The target is a carbohydrate kinase PfkB domain-containing protein, possibly a single domain of it. The site addressed by the binder, a nanobody (VHH), comprises a helix, a short stretch of strand and neighbouring loops.

Target sequence: MEIKTIVIGDIFQCYCDDAGAEFKINIDINTAKVDSVGVGDLTIANLIAATKKAKKLFVNYLIDTKSESFFD

Starting nanobody sequence: EVQLVESGGGLVKPGGSLRLSCAASGMVIEYFLVAWFRQAPGKEREFVSAILISRSIKYADSVKGRFTISRDNAKNSLYLQMNSLRAEDTAVYYCAASNNPRSYYDFQYWGQGTLVTVSS

Predicted complex (target, then binder):
């Protein structure tokens, strides 16, 4: 499963391509709510796996781009 | 619409315990820096405890060993267990959340507060 990420306004978007199934996992940066849009042969298993990866990538994005050091 | 709603405040004697709750809606608390602050009458708001986005936990020195912060992601809720309460813990306690935490005072979301009174 190849996953590419981009930030578009207030959306953290993961583009997922897995064996002809193309879909996007959108995470609203302000609420952390997740939404997905798929095309092709989308399975529940592929959606679950992609959503787990997208959430991990989102946490890493927050850690890398947002400073928490003022609590140190 | 994002809301944080605190509960569990009340009157308690010194040495007693209280558990504060913060119910979140309209956002997924798991992916936020979440914190408790407090403000005593006539004083500035002060930091109490936080769970960072990295999941590290922080406490103000004045509450270490007495207070425990925790989070229940399934209930989308934050908690503060307060033990060995003292008169100086008397304050309005606020729940706060941010995933763009640029400063101590610039949190995205705040609750309305719950009053804790520690008095004989």
């Amino acid at each position: 499963m190849e996953i590419k990420t981009i930030v578009i306004g207030d959306i953290f978007q993961c583009y997922c391509d897995d064996a002809g199934a193309e879909f996007k996992i959108n995470i609203d940066i302000n609420t952390a709510k997740v939404d997905s849009v798929g095309v092709g042969d989308l399975t529940i298993a592929n959606l679950i796996a992609a959503t787990k990866k997208a959430k991990k990538l989102f946490v890493n994005y927050l850690i890398d781009t947002k400073s928490e050091s003022f609590f140190d | 619409e994002v809301q944080l709603v605190e509960s569990g405040g009340g009157l308690v004697k010194p040495g007693g315990s209280l558990r504060l709750s913060c119910a979140a809606s309209g956002m997924v608390i798991e992916y936020f820096l979440v914190a408790w602050f407090r403000q005593a009458p006539g004083k500035e708001r002060e930091f109490v405890s936080a769970i960072l986005i990295s999941r590290s936990i922080k406490y103000a020195d004045s509450v270490k060993g007495r207070f425990t912060i925790s989070r229940d992601n399934a209930k989308n809720s934050l908690y503060l267990q307060m033990n060995s309460l003292r008169a100086e813990d008397t304050a309005v306690y606020y729940c706060a959340a941010s995933n763009n935490p640029r400063s101590y005072y610039d949190f995205q979301y705040w609750g309305q507060g719950t009053l804790v009174t520690v008095s004989s």

Numbering is sequential along each chain and follows no antibody scheme. All structures and binding changes described here are computational predictions, not experimental observations.

In the starting complex, CDR1 lies against target T31, A32 and K33 and reaches the helix at K55, F58 and V59. CDR2 meets target L62, E68 and F71, while CDR3 extends from target I29 and N30 to F70 and F71. Each step mutates the baseline, meaning the best design so far.

Step 1 introduces N100R, and the variant is predicted to bind more strongly. In CDR3, N100 rests against target K66, whereas the arginine only grazes target I29 and S67. Binder I53 also loses its packing against target E68. These contacts do not explain the gain. N100R enters the baseline.

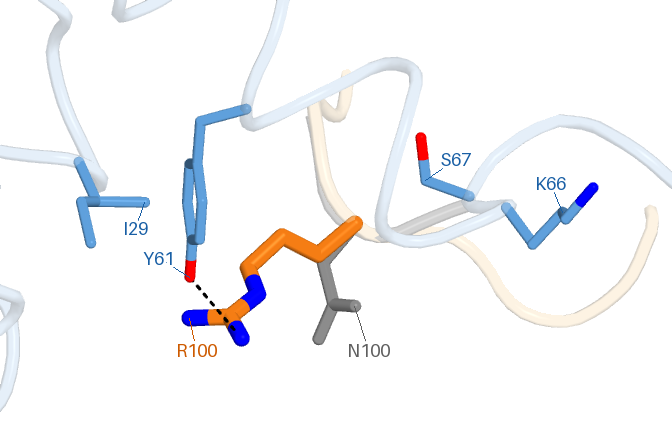
N100R with target I29, Y61, K66 and S67, showing the old side chain in gray, the new one in orange and target residues in blue. Throughout, dashed lines are the polar contacts of just the one model drawn; the description keeps to bonds found in a majority of the models.

With F32I and R100N in step 2, the modelled complex seems far more loosely bound. In the baseline, F32 of CDR1 lies against target T31, but the variant cannot be placed reliably on the target. R100N undoes the preceding gain and plausibly contributes, although its share cannot be separated from that of removing the aromatic ring. Neither mutation is kept.

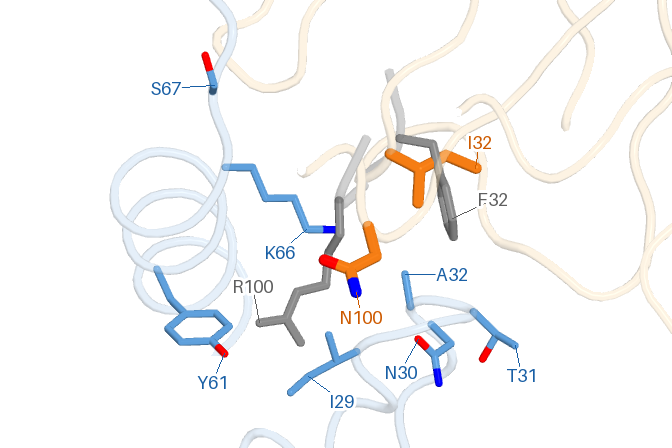
F32I and R100N near target I29 to A32, Y61, K66 and S67.

Per the model, S103I in step 3 probably leaves affinity about the same. S103 of CDR3 only brushes target F70, and the isoleucine finds no consistent partner. Nearby, binder Y105 gains contact with target F70, while binder P101 and Y104 lose contact with target F70 and F71, respectively. These shifts may roughly cancel, and the baseline retains serine.

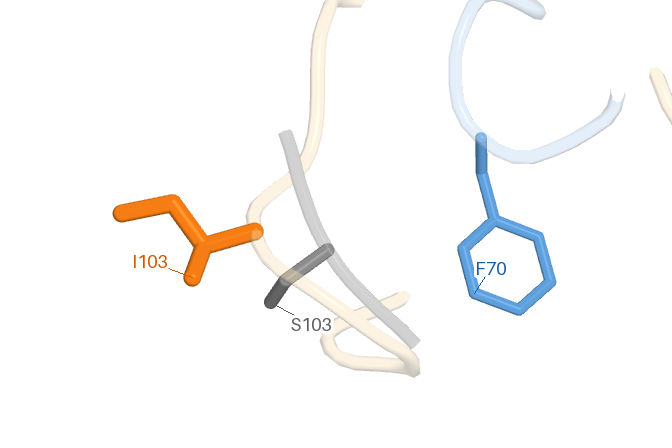
S103I beside target F70.

Step 4 combines I53L and Y104I, and the variant looks like a worse binder than the baseline in the prediction. In CDR2, leucine preserves the contacts with target L62 and I63 and the backbone hydrogen bond to E68, and adds packing against E68. In CDR3, Y104 touches target F70 and F71, but isoleucine reaches only F70. Binder Y31 also leaves target F58, and binder P101 leaves target F70. Reduced cover of these aromatic rings may underlie the decline, but this step isolates neither mutation. Both are dropped.

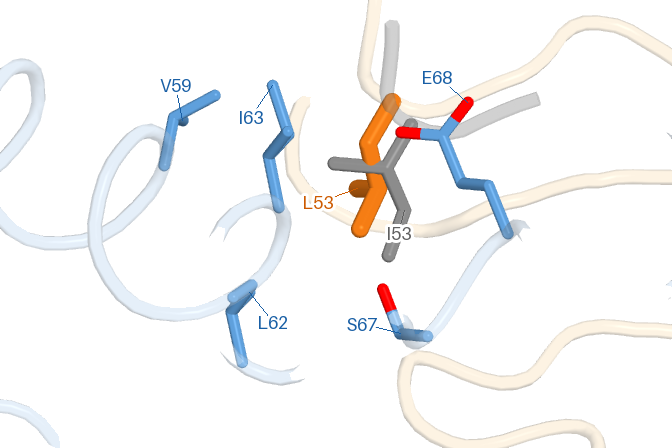
I53L among target V59, L62, I63, S67 and E68.

The V28S variant of step 5 is expected to bind much less strongly. V28 in CDR1 forms a main-chain hydrogen bond with target T31 and sets its side chain against target A32 and K33. With serine, no dependable binding arrangement emerges. Serine could make the same backbone bond, so the loss likely reflects valine's nonpolar surface or its preference for an extended backbone. Valine stays.

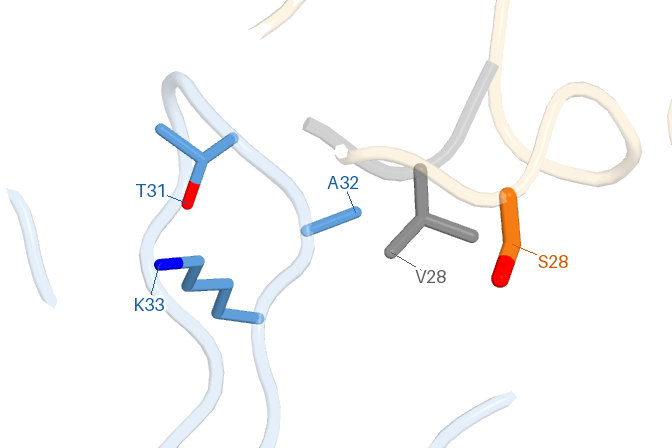
V28S alongside target T31, A32 and K33.

With F32R in step 6, the computed complex seems much more loosely bound. The ring that rests on target T31 gives way to a flexible, charged side chain, and the nanobody's placement becomes uncertain. This single mutation shows that binder position 32 matters despite its modest contact, perhaps because the ring also supports the shape of the binding loops. The baseline is unchanged.

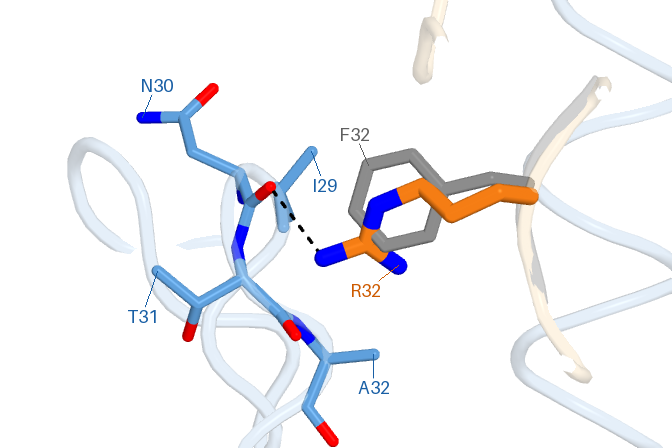
F32R near target I29, N30, T31 and A32.

Step 7 pairs V28L with K58M, which per the model probably lowers affinity. Leucine retains the backbone bond to target T31 and the packing on A32, but no longer touches target K33. In CDR2, methionine lies against target F71 as lysine does. The lost contact suggests that leucine fits the strand less well than valine, although removal of the lysine's charge could also matter. Neither is carried forward.

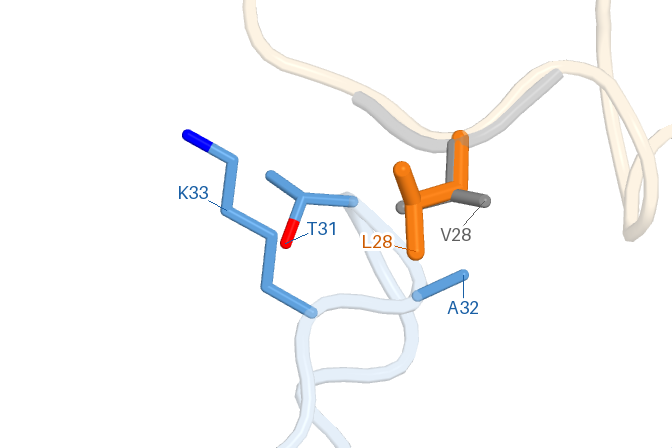
V28L alongside target T31, A32 and K33.

In step 8, the modelled F32V and R100Y variant looks like a far worse binder than the baseline. Binder F32 contacts target T31 and binder R100 skims target I29 and S67, but the variant's structure is too uncertain to assign new contacts. The effect of the tyrosine is not isolated. Still, isoleucine, arginine and valine at binder position 32 all accompany large losses, consistent with a need for the phenylalanine. The pair is discarded.

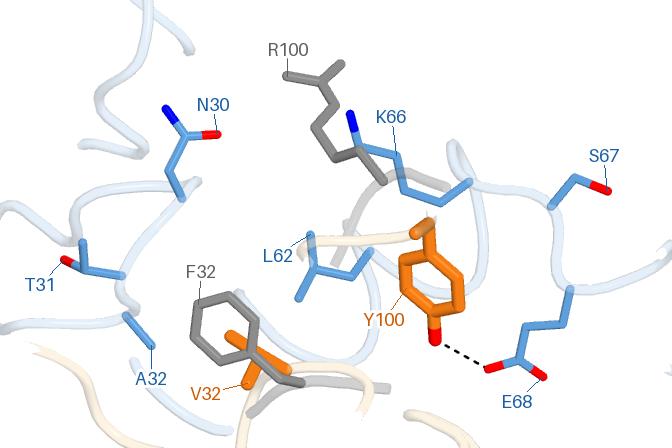
R100Y and F32V with target N30 to A32, L62 and K66 to E68.

Step 9 introduces L52S and P101G, and the variant is predicted to bind far less strongly. L52 of CDR2 sits against target E68 and F71, and P101 of CDR3 against target S67 and F70. The variant has no well-defined position on the target. Serine removes nonpolar bulk and glycine frees a backbone that proline restrains, so either or both could be responsible. The baseline keeps both original residues.

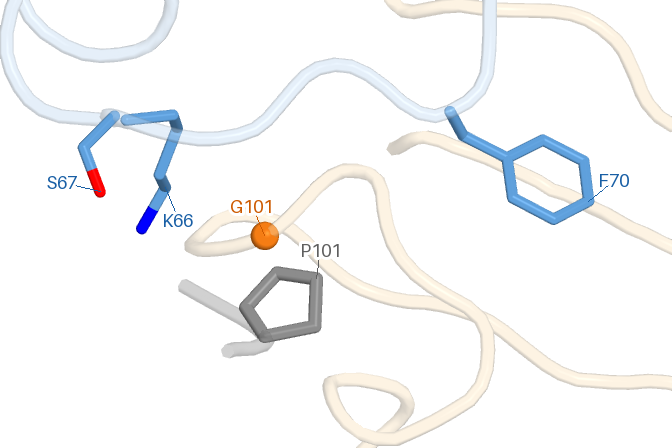
P101G near target K66, S67 and F70.

With I53L alone in step 10, the predicted complex seems more loosely bound. Leucine maintains the packing on target L62 and I63 and the backbone bond to E68, yet binder Y31 again loses target F58, as in step 4. Moving the side-chain branch outward by one carbon may therefore disturb how the adjacent CDR1 sits on the helix. I53L is unfavorable even without Y104I and is not kept.

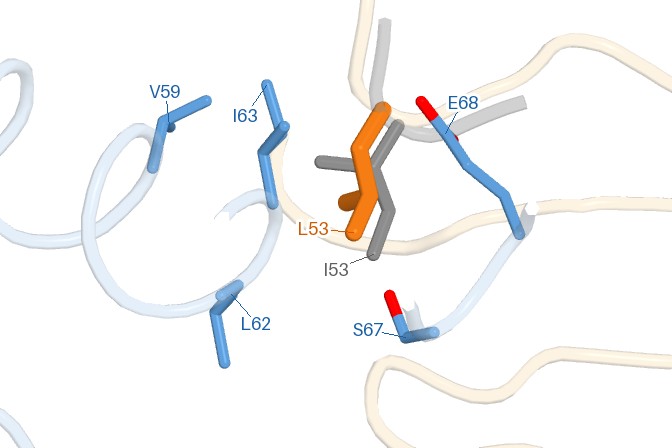
I53L with target V59, L62, I63, S67 and E68.

Step 11 combines Y31S and A50K, which per the model probably lowers affinity sharply. Y31 in CDR1 spans target A32 on the strand and K55, F58 and V59 on the helix, while A50 in CDR2 abuts target F71. No reliable complex is obtained for the variant. Serine is presumably too small to replace the tyrosine, and lysine may crowd target F71 with a long, charged chain. The effects cannot be separated, and both mutations are dropped.

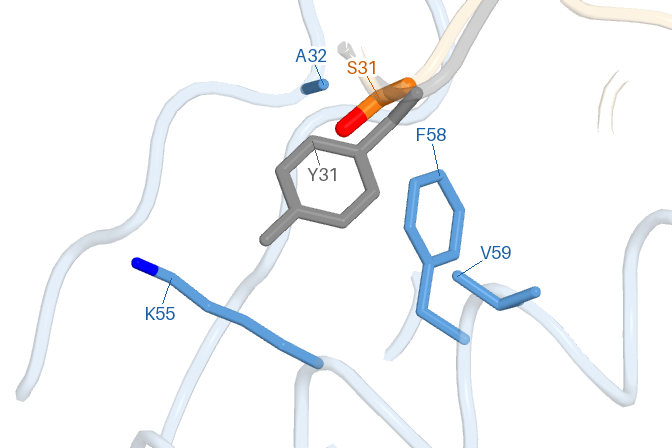
Y31S, superimposed on the baseline pose, with target A32, K55, F58 and V59.

The I53N variant of step 12 looks, in the model, like a much worse binder than the baseline. Binder I53 lies on the hydrophobic target residues L62 and I63, and with asparagine the binding mode is unresolved. Asparagine is of broadly similar size but polar, and burying its amide against these side chains would likely cost hydrogen bonds to water without replacing them. Isoleucine remains.

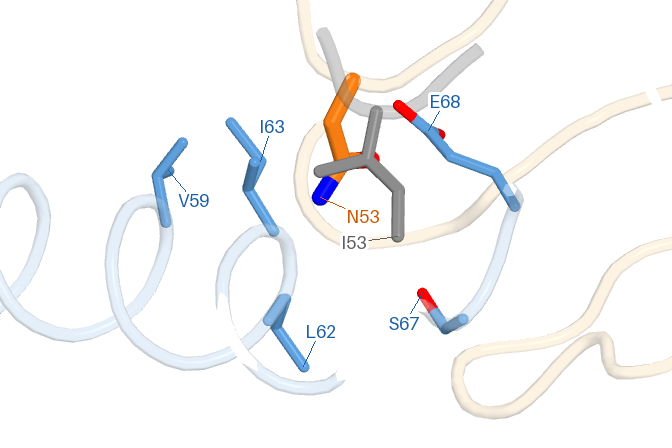
I53N, superimposed on the baseline pose, with target V59, L62, I63, S67 and E68.

Step 13 introduces G26D and Y104R, and the variant is expected to bind more strongly. G26 in CDR1 makes only glancing contact with target T31 and K33, whereas aspartate forms a salt bridge with that lysine. In CDR3, arginine retains the tyrosine's packing on target F71 but not on F70. Binder A50 also loses target F71, and binder P101 loses target F70. The new charge pair is a plausible source of the gain, but neither mutation is tested alone. Both join N100R in the baseline.

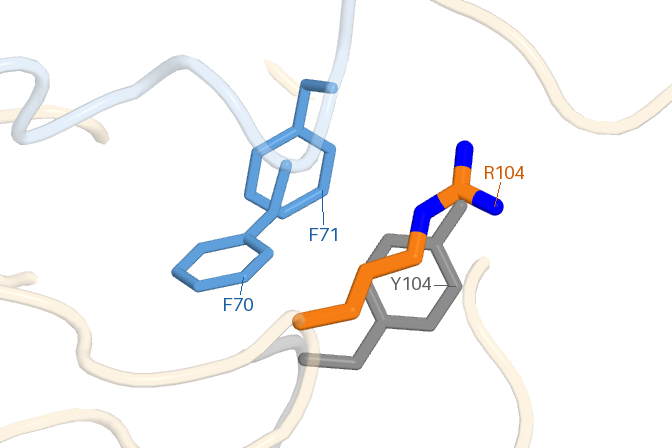
Y104R beside target F70 and F71.

With N99W and Y109Q in step 14, the modelled complex seems far more loosely bound. Both positions belong to CDR3. N99 hydrogen-bonds to the backbone of target I29 and touches target L62, while Y109 bonds to the backbone of target N30. The variant yields no trustworthy arrangement. Tryptophan may be too bulky for the space, and glutamine may fall short of the tyrosine's reach. Neither is retained.

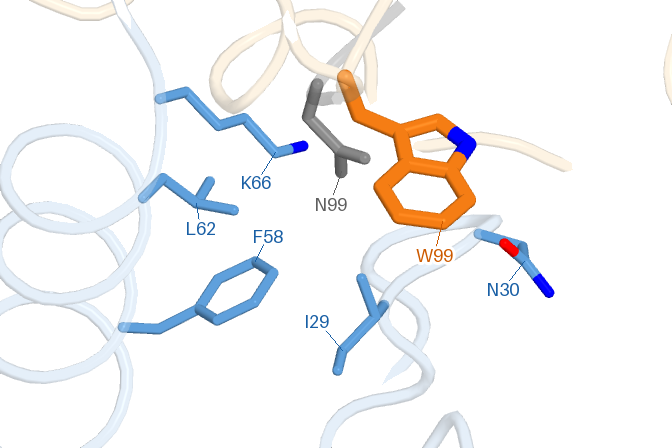
N99W among target I29, N30, F58, L62 and K66.

Per the model, R100L in step 15 probably lowers affinity. In the current baseline, binder R100 is more fully engaged than in step 1, forming a salt bridge with target D10, a hydrogen bond to N30 and packing against I29. Leucine can make neither polar interaction and instead rests on target K66, while binder P101 loses target S67. Since asparagine is also less favorable here, the position appears to benefit from arginine's length and positive charge. R100 stays.

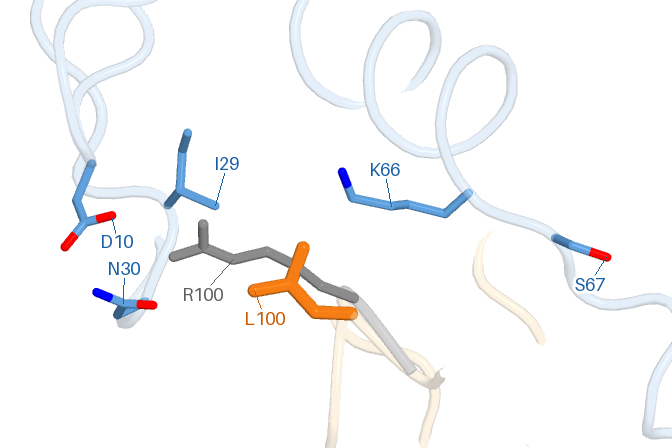
R100L with target D10, I29, N30, K66 and S67.

In step 16, the computed N99E variant looks like a far worse binder than the baseline. The amide of binder N99 can donate a hydrogen bond to the backbone of target I29, whereas a glutamate carboxylate can only accept one. Glutamate would also bring a charge close to the nonpolar target L62. Both explanations are inferences, because the variant's position on the target is unsettled. Asparagine is retained.

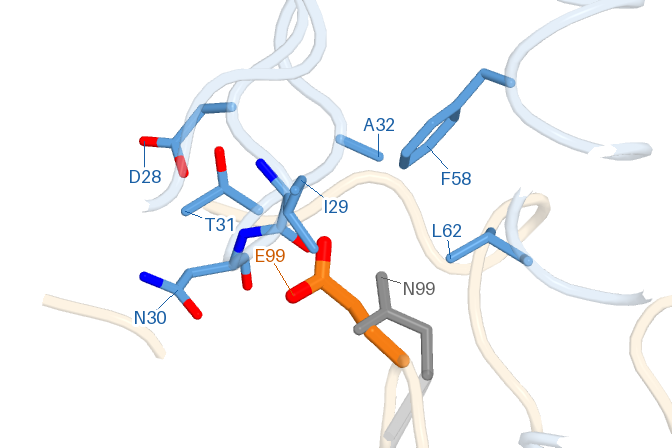
N99E, superimposed on the baseline pose, with target D28 to A32, F58 and L62.

The I53M variant of step 17 is predicted to bind much less strongly. Methionine keeps the contact with target L62 and the backbone bond to E68, and adds packing against E68, so the contacts do not account for the loss. With leucine and asparagine also unfavorable, binder position 53 may need the compact, beta-branched shape of isoleucine as well as its hydrophobicity. The baseline is unchanged.

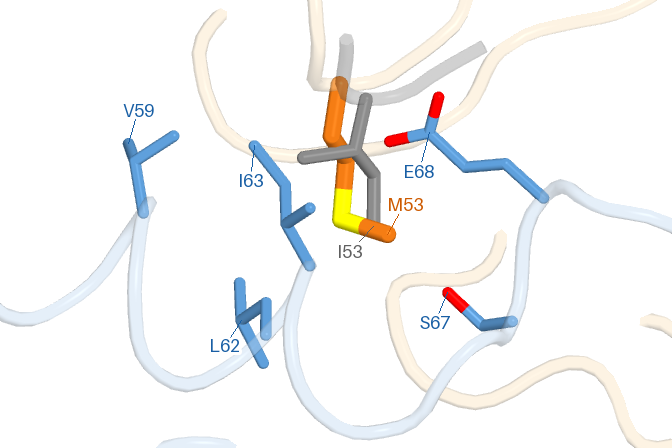
I53M among target V59, L62, I63, S67 and E68.

With L33T in step 18, the modelled complex seems more tightly bound. L33 in CDR1 lies against target E68 and F71, whereas threonine only just reaches E68. The reduced contact does not itself explain the gain. One possibility is that a smaller, more polar residue is a better neighbour for the glutamate and leaves the target loop room to settle. L33T enters the baseline.

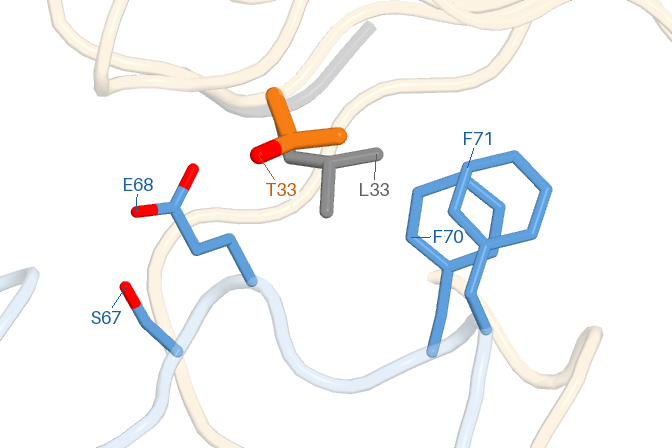
L33T near target S67, E68, F70 and F71.

The best design of the series carries G26D, L33T, N100R and Y104R. It is predicted to bind far better than the starting nanobody, with moderate confidence in the modelled interface.

Final nanobody sequence: EVQLVESGGGLVKPGGSLRLSCAASDMVIEYFTVAWFRQAPGKEREFVSAILISRSIKYADSVKGRFTISRDNAKNSLYLQMNSLRAEDTAVYYCAASNRPRSRYDFQYWGQGTLVTVSS

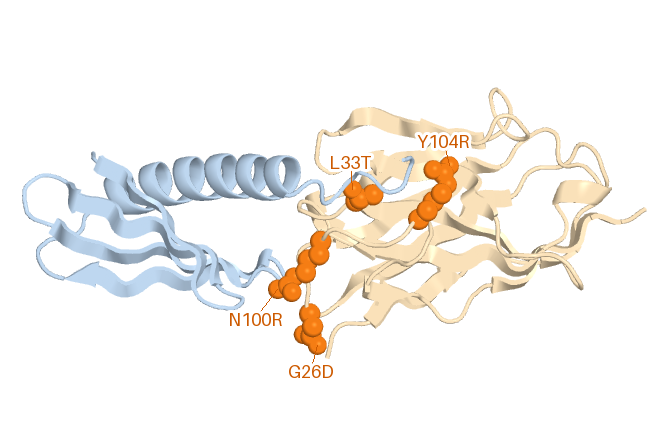
The whole final complex, with the target in pale blue, the binder in pale orange and the side chains from G26D, L33T, N100R and Y104R as orange spheres.

For this target, the predictions favor closely fitted nonpolar contacts supported by specific polar ones. In CDR1, they favor valine at 28 along the target strand, tyrosine at 31 between strand and helix, and phenylalanine at 32 against target N30 and T31. Position 33 does better with threonine than with leucine. In CDR2, they favor isoleucine at 53 against target L62, with the backbones of binder I53 and S54 bonded to target E68. Target F71 is covered by binder F47, L52, K58 and R104, although their individual contributions are not isolated.

The favored polar contacts include asparagine at binder position 99, bonded to the backbone of target I29, and arginine at 100, reaching target D10 and N30. Binder D26 pairs with target K33, and binder R104 and Y109 bond to the backbones of target F70 and N30, respectively, but support for these comes only from paired mutations. The predictions argue against replacing binder F32, putting small polar residues at 28 or 53, placing an acid at 99, or giving up the arginine at 100. They also disfavor leucine and methionine at 53, where even a conservative hydrophobic exchange lowers the expected affinity.